The target is a bacterial protein containing a rubredoxin-like domain, with the sequence: MKNYQCSKCGTALQSDKTPSAFNCPKGGHHQWTDLGEVGPNNYQCKKCGLLLKSKNTPSAFNCPSGGHHQWTKL

Its binding site consists of strands bearing several leucines, bordered by loops containing cysteine and lysine. The binder is an antibody Fv that starts as: VH: EVQLVQSGAEVKKPGSSVKVSCKASGGTFRNHFISWVRQAPGQGLEWMGVIDSLPDFINYAQKFQGRVTITADESTSTAYMELSSLRSEDTAVYYCARRGFLGFYFASWGQGTLVTVSS VL: NFMLTQPHSVSESPGKTVTISCTRSSGDIGSDPVQWYQQRPGSAPTTVIYENKKRPSGVPDRFSGSIDSSSNSASLTISGLKTEDEADYYCQSYDFDTVAAVFGGGTKLTVL

The two are predicted to dock like this:
């Protein structure tokens, strides 16, 4: 089980496999980024605002607000 | 673009509970934060708590811990705020507010629900 | 865990410029993004500035936001004041330590 986020629309979900690319709200296909394993720790990105539950510090790649995520452990 | 429509005004007695609904149209709760913010007559805005239905995150302002329950039903795109043990000080307009898809601001606000607690 | 302090009221004449301050009690004002909401009587708030200085679509460019590290404050500036700008204005920031939105006390703007 991993956290995914679309780098276009910011939609996040938890899945065992890369989610379906169809029907991105920003148009076209989703561009999913694997942010790492689901876990008990709360993290929030100071740039895009995504809040997720993760085992370790999530991946910094492909923040939908541009550049890299800035994760804060809560 | 996304519209939030709240349930109607309520008059309650002290010690009772109230449950206010907030229905979103034009989107789903899976992609949005819903916060609850109240405003007593002539007073400022007071944040009560938030639900994000992905990954089922809930947080409450410490002032309301133990009295507030925030829930969501994604199948109906509706969030709920229940406040228990009502007091006259809880008389306020209760707003739901949704954060934009990205960022930290409340892009959409419900019309407000007046809750009057009279002794 | 911080508070945001705003003046209770400000007033200015039509066509002039007003600035509404929002002072953060602890931690740096620049650490967390600041939003500004306008609320007219009987209405829900609406966003006029987000992420310190950004305007939503439809908000006139005479509304601007800024941050000042030396006074640890944010400011909403409204130039070319119109009578329609008469409203309550709230700043809002995010407290990452408590995972909470924090509102300022609000400022009543009177356009005389």
């Amino acid at each position: 089980m991993k956290n995914y986020q679309c780098s276009k629309c910011g939609t996040a979900l938890q899945s065992d496999k890369t989610p379906s690319a169809f029907n991105c709200p920003k148009g076209g296909h989703h561009q999913w980024t694997d942010l790492g394993e689901v876990g008990p720790n709360n993290y929030q990105c100071k740039k895009c605002g995504l809040l997720l539950k993760s085992k370790n510090t999530p991946s910094a790649f492909n923040c939908p607000s541009g550049g890299h995520h800035q994760w804060t452990k809560l | 673009e996304v519209q939030l429509v709240q349930s109607g005004a309520e008059v309650k007695k002290p010690g009772s509970s109230v449950k206010v609904s907030c229905k979103a149209s034009g989107g789903t709760f899976r992609n949005h934060f819903i916060s609850w913010v109240r405003q007593a007559p002539g007073q400022g805005l007071e944040w009560m708590g938030v639900i994000d239905s992905l990954p089922d995150f809930i947080n409450y302002a410490q002032k309301f811990q133990g009295r507030v329950t925030i829930t969501a039903d994604e199948s109906t795109s509706t969030a709920y705020m229940e406040l228990s043990s009502l007091r006259s000080e809880d008389t306020a307009v209760y707003y739901c507010a949704r954060r934009g898809f990205l960022g930290f601001y409340f892009a959409s606000w419900g019309q407000g629900t007046l809750v009057t607690v009279s002794s | 865990n911080f508070m945001l302090t705003q003046p209770h009221s400000v007033s200015e004449s039509p066509g002039k410029t007003v600035t509404i301050s929002c002072t953060r009690s602890s931690g740096d004002i620049g650490s967390d993004p600041v939003q500004w909401y306008q609320q007219r009587p009987g209405s829900a708030p609406t966003t006029v500035i987000y992420e310190n200085k950004k305007r939503p679509s439809g908000v006139p460019d005479r509304f601007s936001g800024s941050i000042d590290s030396s006074s640890n404050s944010a400011s909403l500036t409204i130039s070319g004041l119109k009578t329609e700008d008469e409203a309550d204005y709230y700043c809002q920031s995010y407290d990452f330590d408590t995972v909470a939105a924090v509102f300022g006390g609000g400022t009543k703007l009177t356009v005389l």

All structures and effects described here come from structure prediction, and no binding has been measured. Numbering is sequential along each chain. Binder residues are marked VH or VL, and unmarked residues belong to the target.

If VH N31S is made, binding is likely to be comparable. VH Asn31, in CDR-H1, only grazes Thr11, and the shorter serine makes no lasting contact, while VH Arg99 stops packing on Gly49. The starting design remains the current lead.

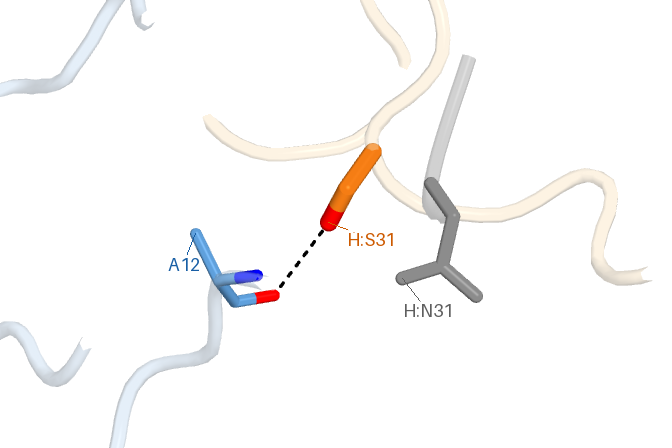
VH N31S near Ala12, with the old side chain gray, the new one orange and the target blue. Throughout, dashed lines are the polar contacts of just the one model drawn; the discussion ignores those that don't recur across predictions.

Relative to the current lead, VH L54I + VL F96Q makes the predicted interaction much weaker. In the lead, VH Leu54 of CDR-H2 rests on Leu13, and VL Phe96 of CDR-L3 covers Gln44 and Lys46. The mutant cannot be placed reliably, so either altered branching or the lost ring could be responsible.

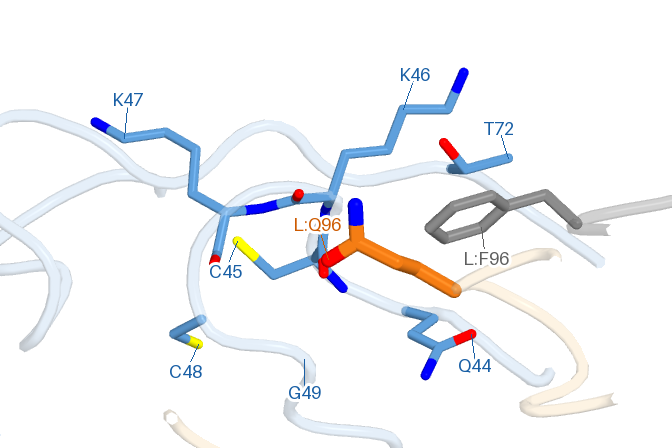
VL F96Q, overlaid on the earlier pose beside Gln44 and Lys46.

Carrying VH F101I + VL Y94G, the binder is expected to attach far less firmly. VH Phe101, in CDR-H3, lies against Gly10 and Thr11, while VL Tyr94 packs against and hydrogen-bonds to Gln44. The new pose is uncertain, but glycine has no side chain to fill either role.

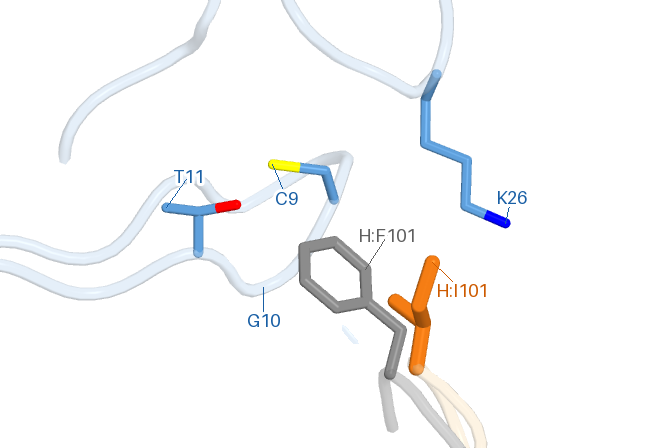
VH F101I, overlaid on the earlier pose beside Gly10 and Thr11.

With VH G103M + F104H, the binder is predicted to be impaired. VH Gly103 makes a backbone-to-backbone hydrogen bond with Cys48, and VH Phe104 meets Lys46 and Gly49. No dependable pose emerges; methionine may crowd the close backbone approach, or histidine may pack less well.

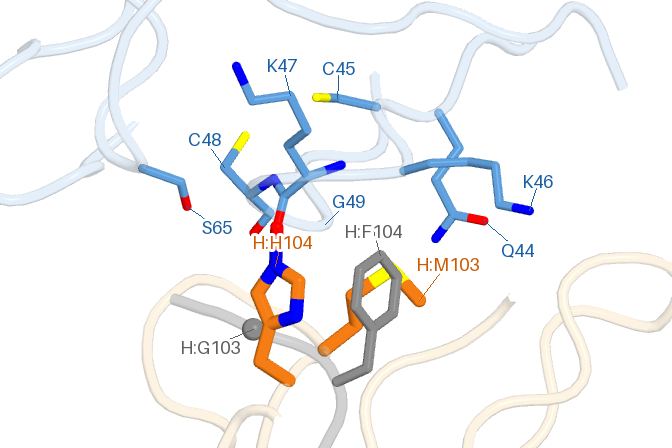
VH G103M + F104H near Lys46, Cys48 and Gly49.

If VH F33R + G103E is made, binding is likely to be much poorer. These swaps put charges where VH Phe33 touches Leu51 and VH Gly103 bonds to Cys48. Burying them could be costly, though the mutant's contacts are unresolved.

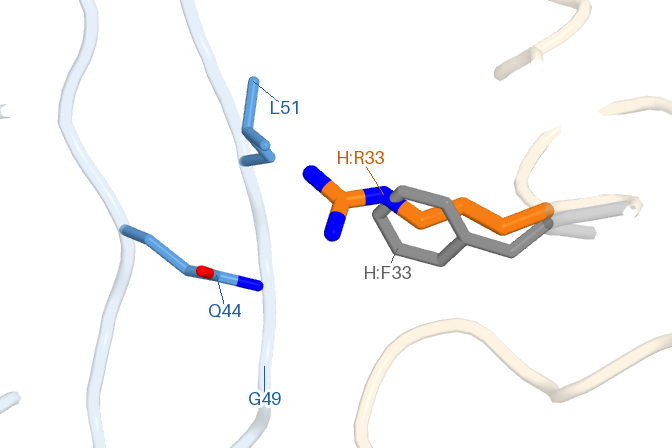
VH F33R, overlaid on the earlier pose beside Gln44 and Leu51.

Against the current lead, VH F57Y + VL F96D greatly weakens the modelled interaction. VH Phe57 originally leans on Leu51, and VL Phe96 on Gln44 and Lys46. Aspartate might seem a natural partner for lysine, but no convincing complex forms, perhaps because a charge cannot replace the ring's packing. The added hydroxyl may also contribute.

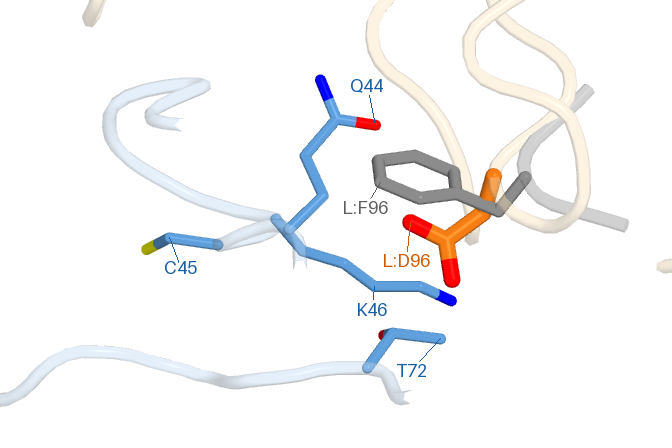
VL F96D, overlaid on the earlier pose beside Gln44 and Lys46.

Carrying VH L54F + P55A, the binder is expected to attach far more firmly. Where leucine reaches only Leu13, VH Phe54 spans Ala12, Leu13, Gln14, Leu50 and Leu52. VH Ala55 keeps proline's contacts with Leu51 and Leu52 but gives up Lys53. The ring plausibly bridges two largely nonpolar stretches of strand, although neither swap is tested alone. This mutant becomes the current lead.

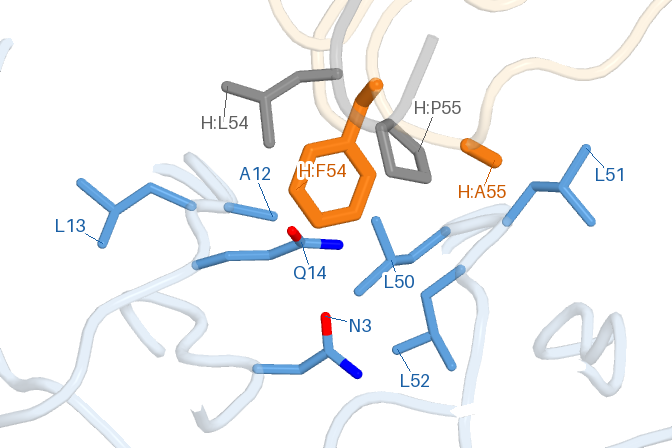
VH L54F + P55A among Ala12, Leu13, Leu50 and Leu52.

With VH F33R + F57P + G103D, predicted binding is severely impaired. In the lead, VH Phe33 brushes Gln44 and Leu51, VH Phe57 covers Leu51, and VH Gly103 bonds to Cys48. Without a trustworthy pose, the new charges cannot be separated from proline's restriction of the backbone.

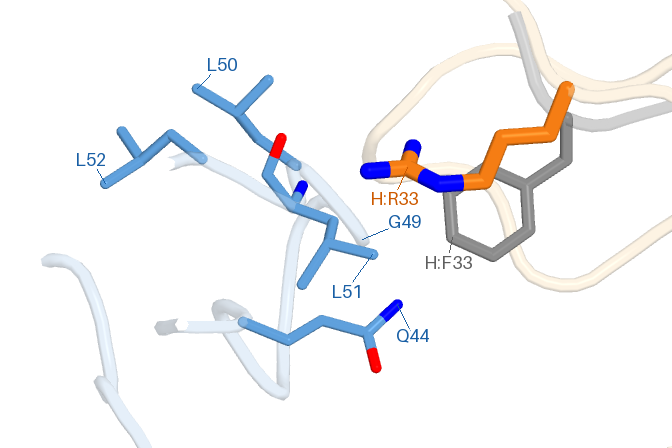
VH F33R, overlaid on the earlier pose near Gln44, Gly49 and Leu51.

If VH F54S + VL F96Y is made, binding is likely to be far poorer. VL Tyr96 retains the packing on Gln44 and Lys46, but VH Ser54 loses the whole patch its predecessor covered, and VH Ala55 leaves Leu52. This points to the small, polar serine as the probable cause.

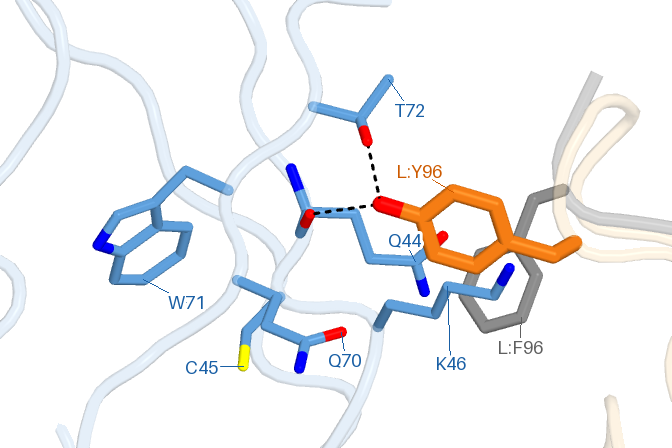
VL F96Y beside Gln44, Lys46 and Thr72.

Relative to the current lead, VH F101Q makes the computed interaction much weaker. The swap removes the ring lying on Gly10 and Thr11 and leaves the pose in doubt. With these neighbours, at least, CDR-H3 appears to depend on that flat surface.

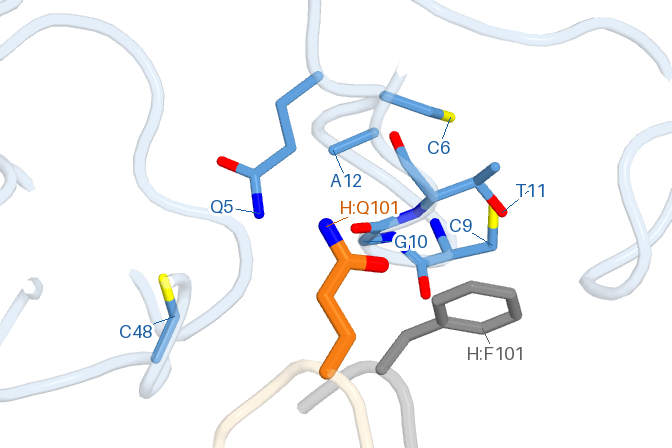
VH F101Q, overlaid on the earlier pose beside Gly10 and Thr11.

Carrying VH D52Y + L102P, the binder is expected to attach more firmly. VH Asp52 scarcely reaches Leu51, whereas tyrosine packs against it. VH Pro102 sits on Cys48 in place of leucine's contact with Pro64, and VH Phe101 gains Leu50. Better nonpolar coverage and a stiffer loop may both help, and both swaps enter the current lead.

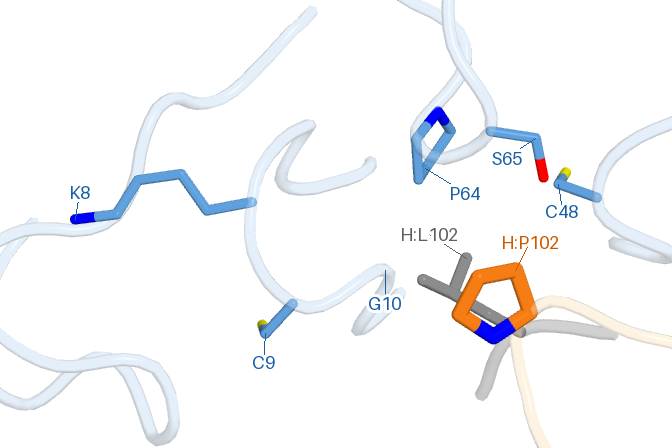
VH L102P near Cys48 and Pro64.

With VH F101Y, predicted binding is essentially unchanged. Tyrosine keeps phenylalanine's contacts with Gly10 and Leu50 and trades Gly49 for Thr11 and Ala12, while VH Tyr52 gains a hydrogen bond to the Leu51 backbone. Either ring seems to serve, and the swap is not kept.

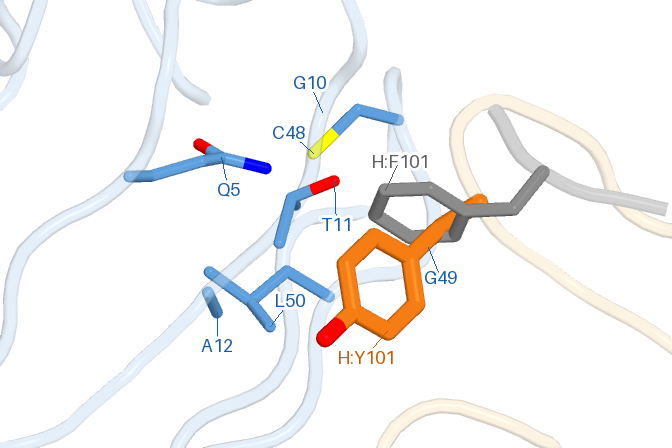
VH F101Y beside Gly10, Thr11, Ala12 and Leu50.

If VH T28I + F33T + F101Q is made, binding is likely to be better. VH Ile28 skims Thr11 and Leu13, where threonine had no lasting contact. VH Thr33 gives up Leu51, and VH Gln101 keeps only Gly10. Meanwhile VH Asn31 settles on Thr11 and Ala12, and VH Tyr52 hydrogen-bonds to Gln44 as VL Phe96 releases it. The previously damaging glutamine is thus accommodated, perhaps because CDR-H1 and the intervening swaps now share the load. All three swaps pass into the current lead.

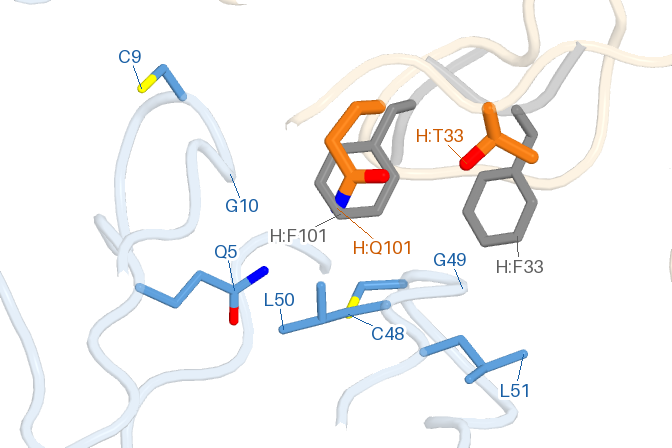
VH F33T + F101Q near Gly10, Leu50 and Leu51.

Compared with the current lead, VH Y52L + VH R99H + VL F96H makes the predicted interaction far weaker. VH Tyr52 engages Gln44 and Leu51, VH Arg99 hydrogen-bonds to the backbone of Cys48 and Gly49, and VL Phe96 rests on Lys46. The mutant's placement is unclear, but leucine lacks tyrosine's hydroxyl and histidine lacks arginine's reach.

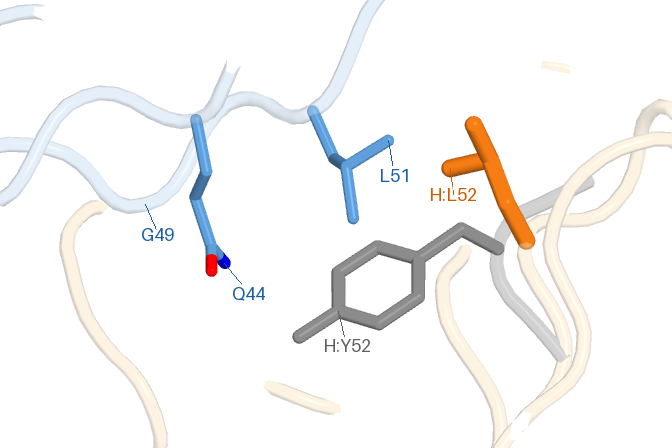
VH Y52L, overlaid on the earlier pose beside Gln44 and Leu51.

Carrying VL F96L + D97S, the binder is expected to attach about as firmly. VL Leu96 keeps Lys46 and adds Gln44 and Thr72, suggesting that nonpolar bulk suffices here. Neither residue at VL 97 holds the target. VH Gln101 gains a hydrogen bond to the Gly10 backbone, but VH Arg99 loses its bond to Gly49 and VH Phe104 leaves Cys48. The current lead stands.

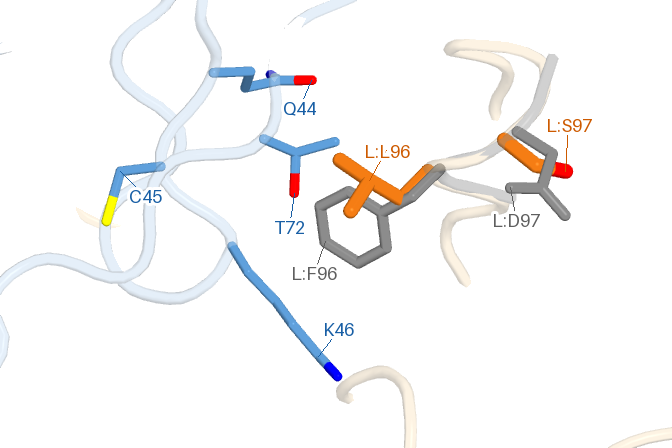
VL F96L + D97S near Gln44, Lys46 and Thr72.

With VH Y52R, the binder is predicted to be greatly impaired. Arginine still lies on Leu51 and bonds to its backbone, but tyrosine's bond to Gln44 disappears. VH Asn31 also loses Thr11 and Ala12, and VH Phe54 loses Leu50. New contacts, including VH Asp56 against Lys53, apparently fail to compensate.

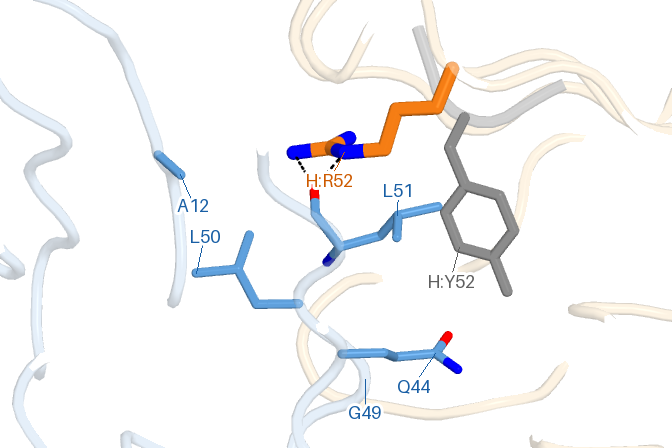
VH Y52R beside Gln44 and Leu51.

If VH S53L is made, binding is likely to be better. Neither serine nor leucine at this CDR-H2 position stays in touch with the target, and VH Gln101 stops packing on Gly10, so the contacts do not explain the gain. The swap is kept.

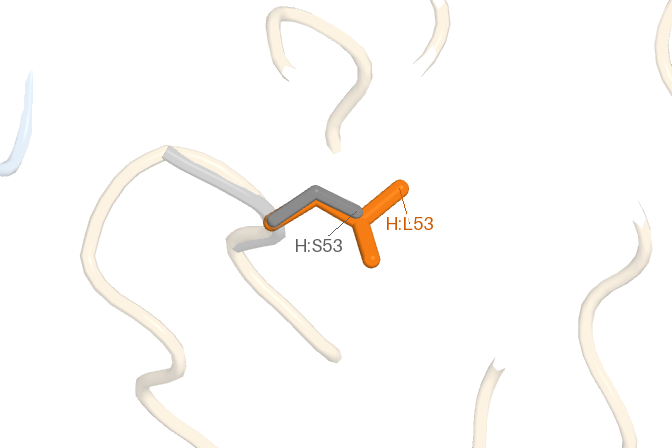
VH S53L, with no target residue close enough to draw.

This mutant is the best overall, with a confidently modelled interface and far better predicted binding than the start. It carries VH T28I + F33T + D52Y + S53L + L54F + P55A + F101Q + L102P, and its sequence is: VH: EVQLVQSGAEVKKPGSSVKVSCKASGGIFRNHTISWVRQAPGQGLEWMGVIYLFADFINYAQKFQGRVTITADESTSTAYMELSSLRSEDTAVYYCARRGQPGFYFASWGQGTLVTVSS VL: NFMLTQPHSVSESPGKTVTISCTRSSGDIGSDPVQWYQQRPGSAPTTVIYENKKRPSGVPDRFSGSIDSSSNSASLTISGLKTEDEADYYCQSYDFDTVAAVFGGGTKLTVL

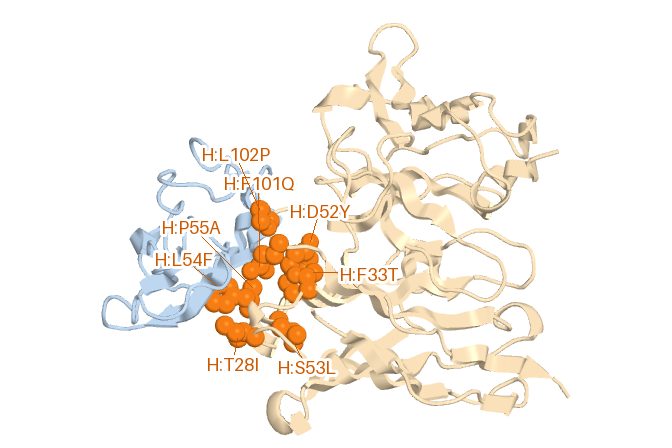
The final complex, with the target pale blue, the binder pale orange and changed side chains as orange spheres.

For this target, the predictions favor broad nonpolar coverage of the strands: VH Phe54 across Leu13, Leu50 and Leu52, with VH Tyr52, VH Ala55 and VH Phe57 around Leu51. Gln44 takes hydrogen bonds from VH Tyr52 and VL Tyr94. VH Arg99 and VH Gly103 hold the Cys48 backbone, flanked by packing from VH Pro102 and VH Phe104, while VH Asn31 bonds to the Ala12 backbone. Beside Lys46, either phenylalanine or leucine suits VL 96.

The predictions disfavor arginine at VH 52, and loss of the ring at VH 101 unless other changes support it. On the less direct evidence of combined swaps, they also argue against a small polar residue at VH 54, charges at VH 33, replacing VH Gly103, and strongly polar side chains at VL 96.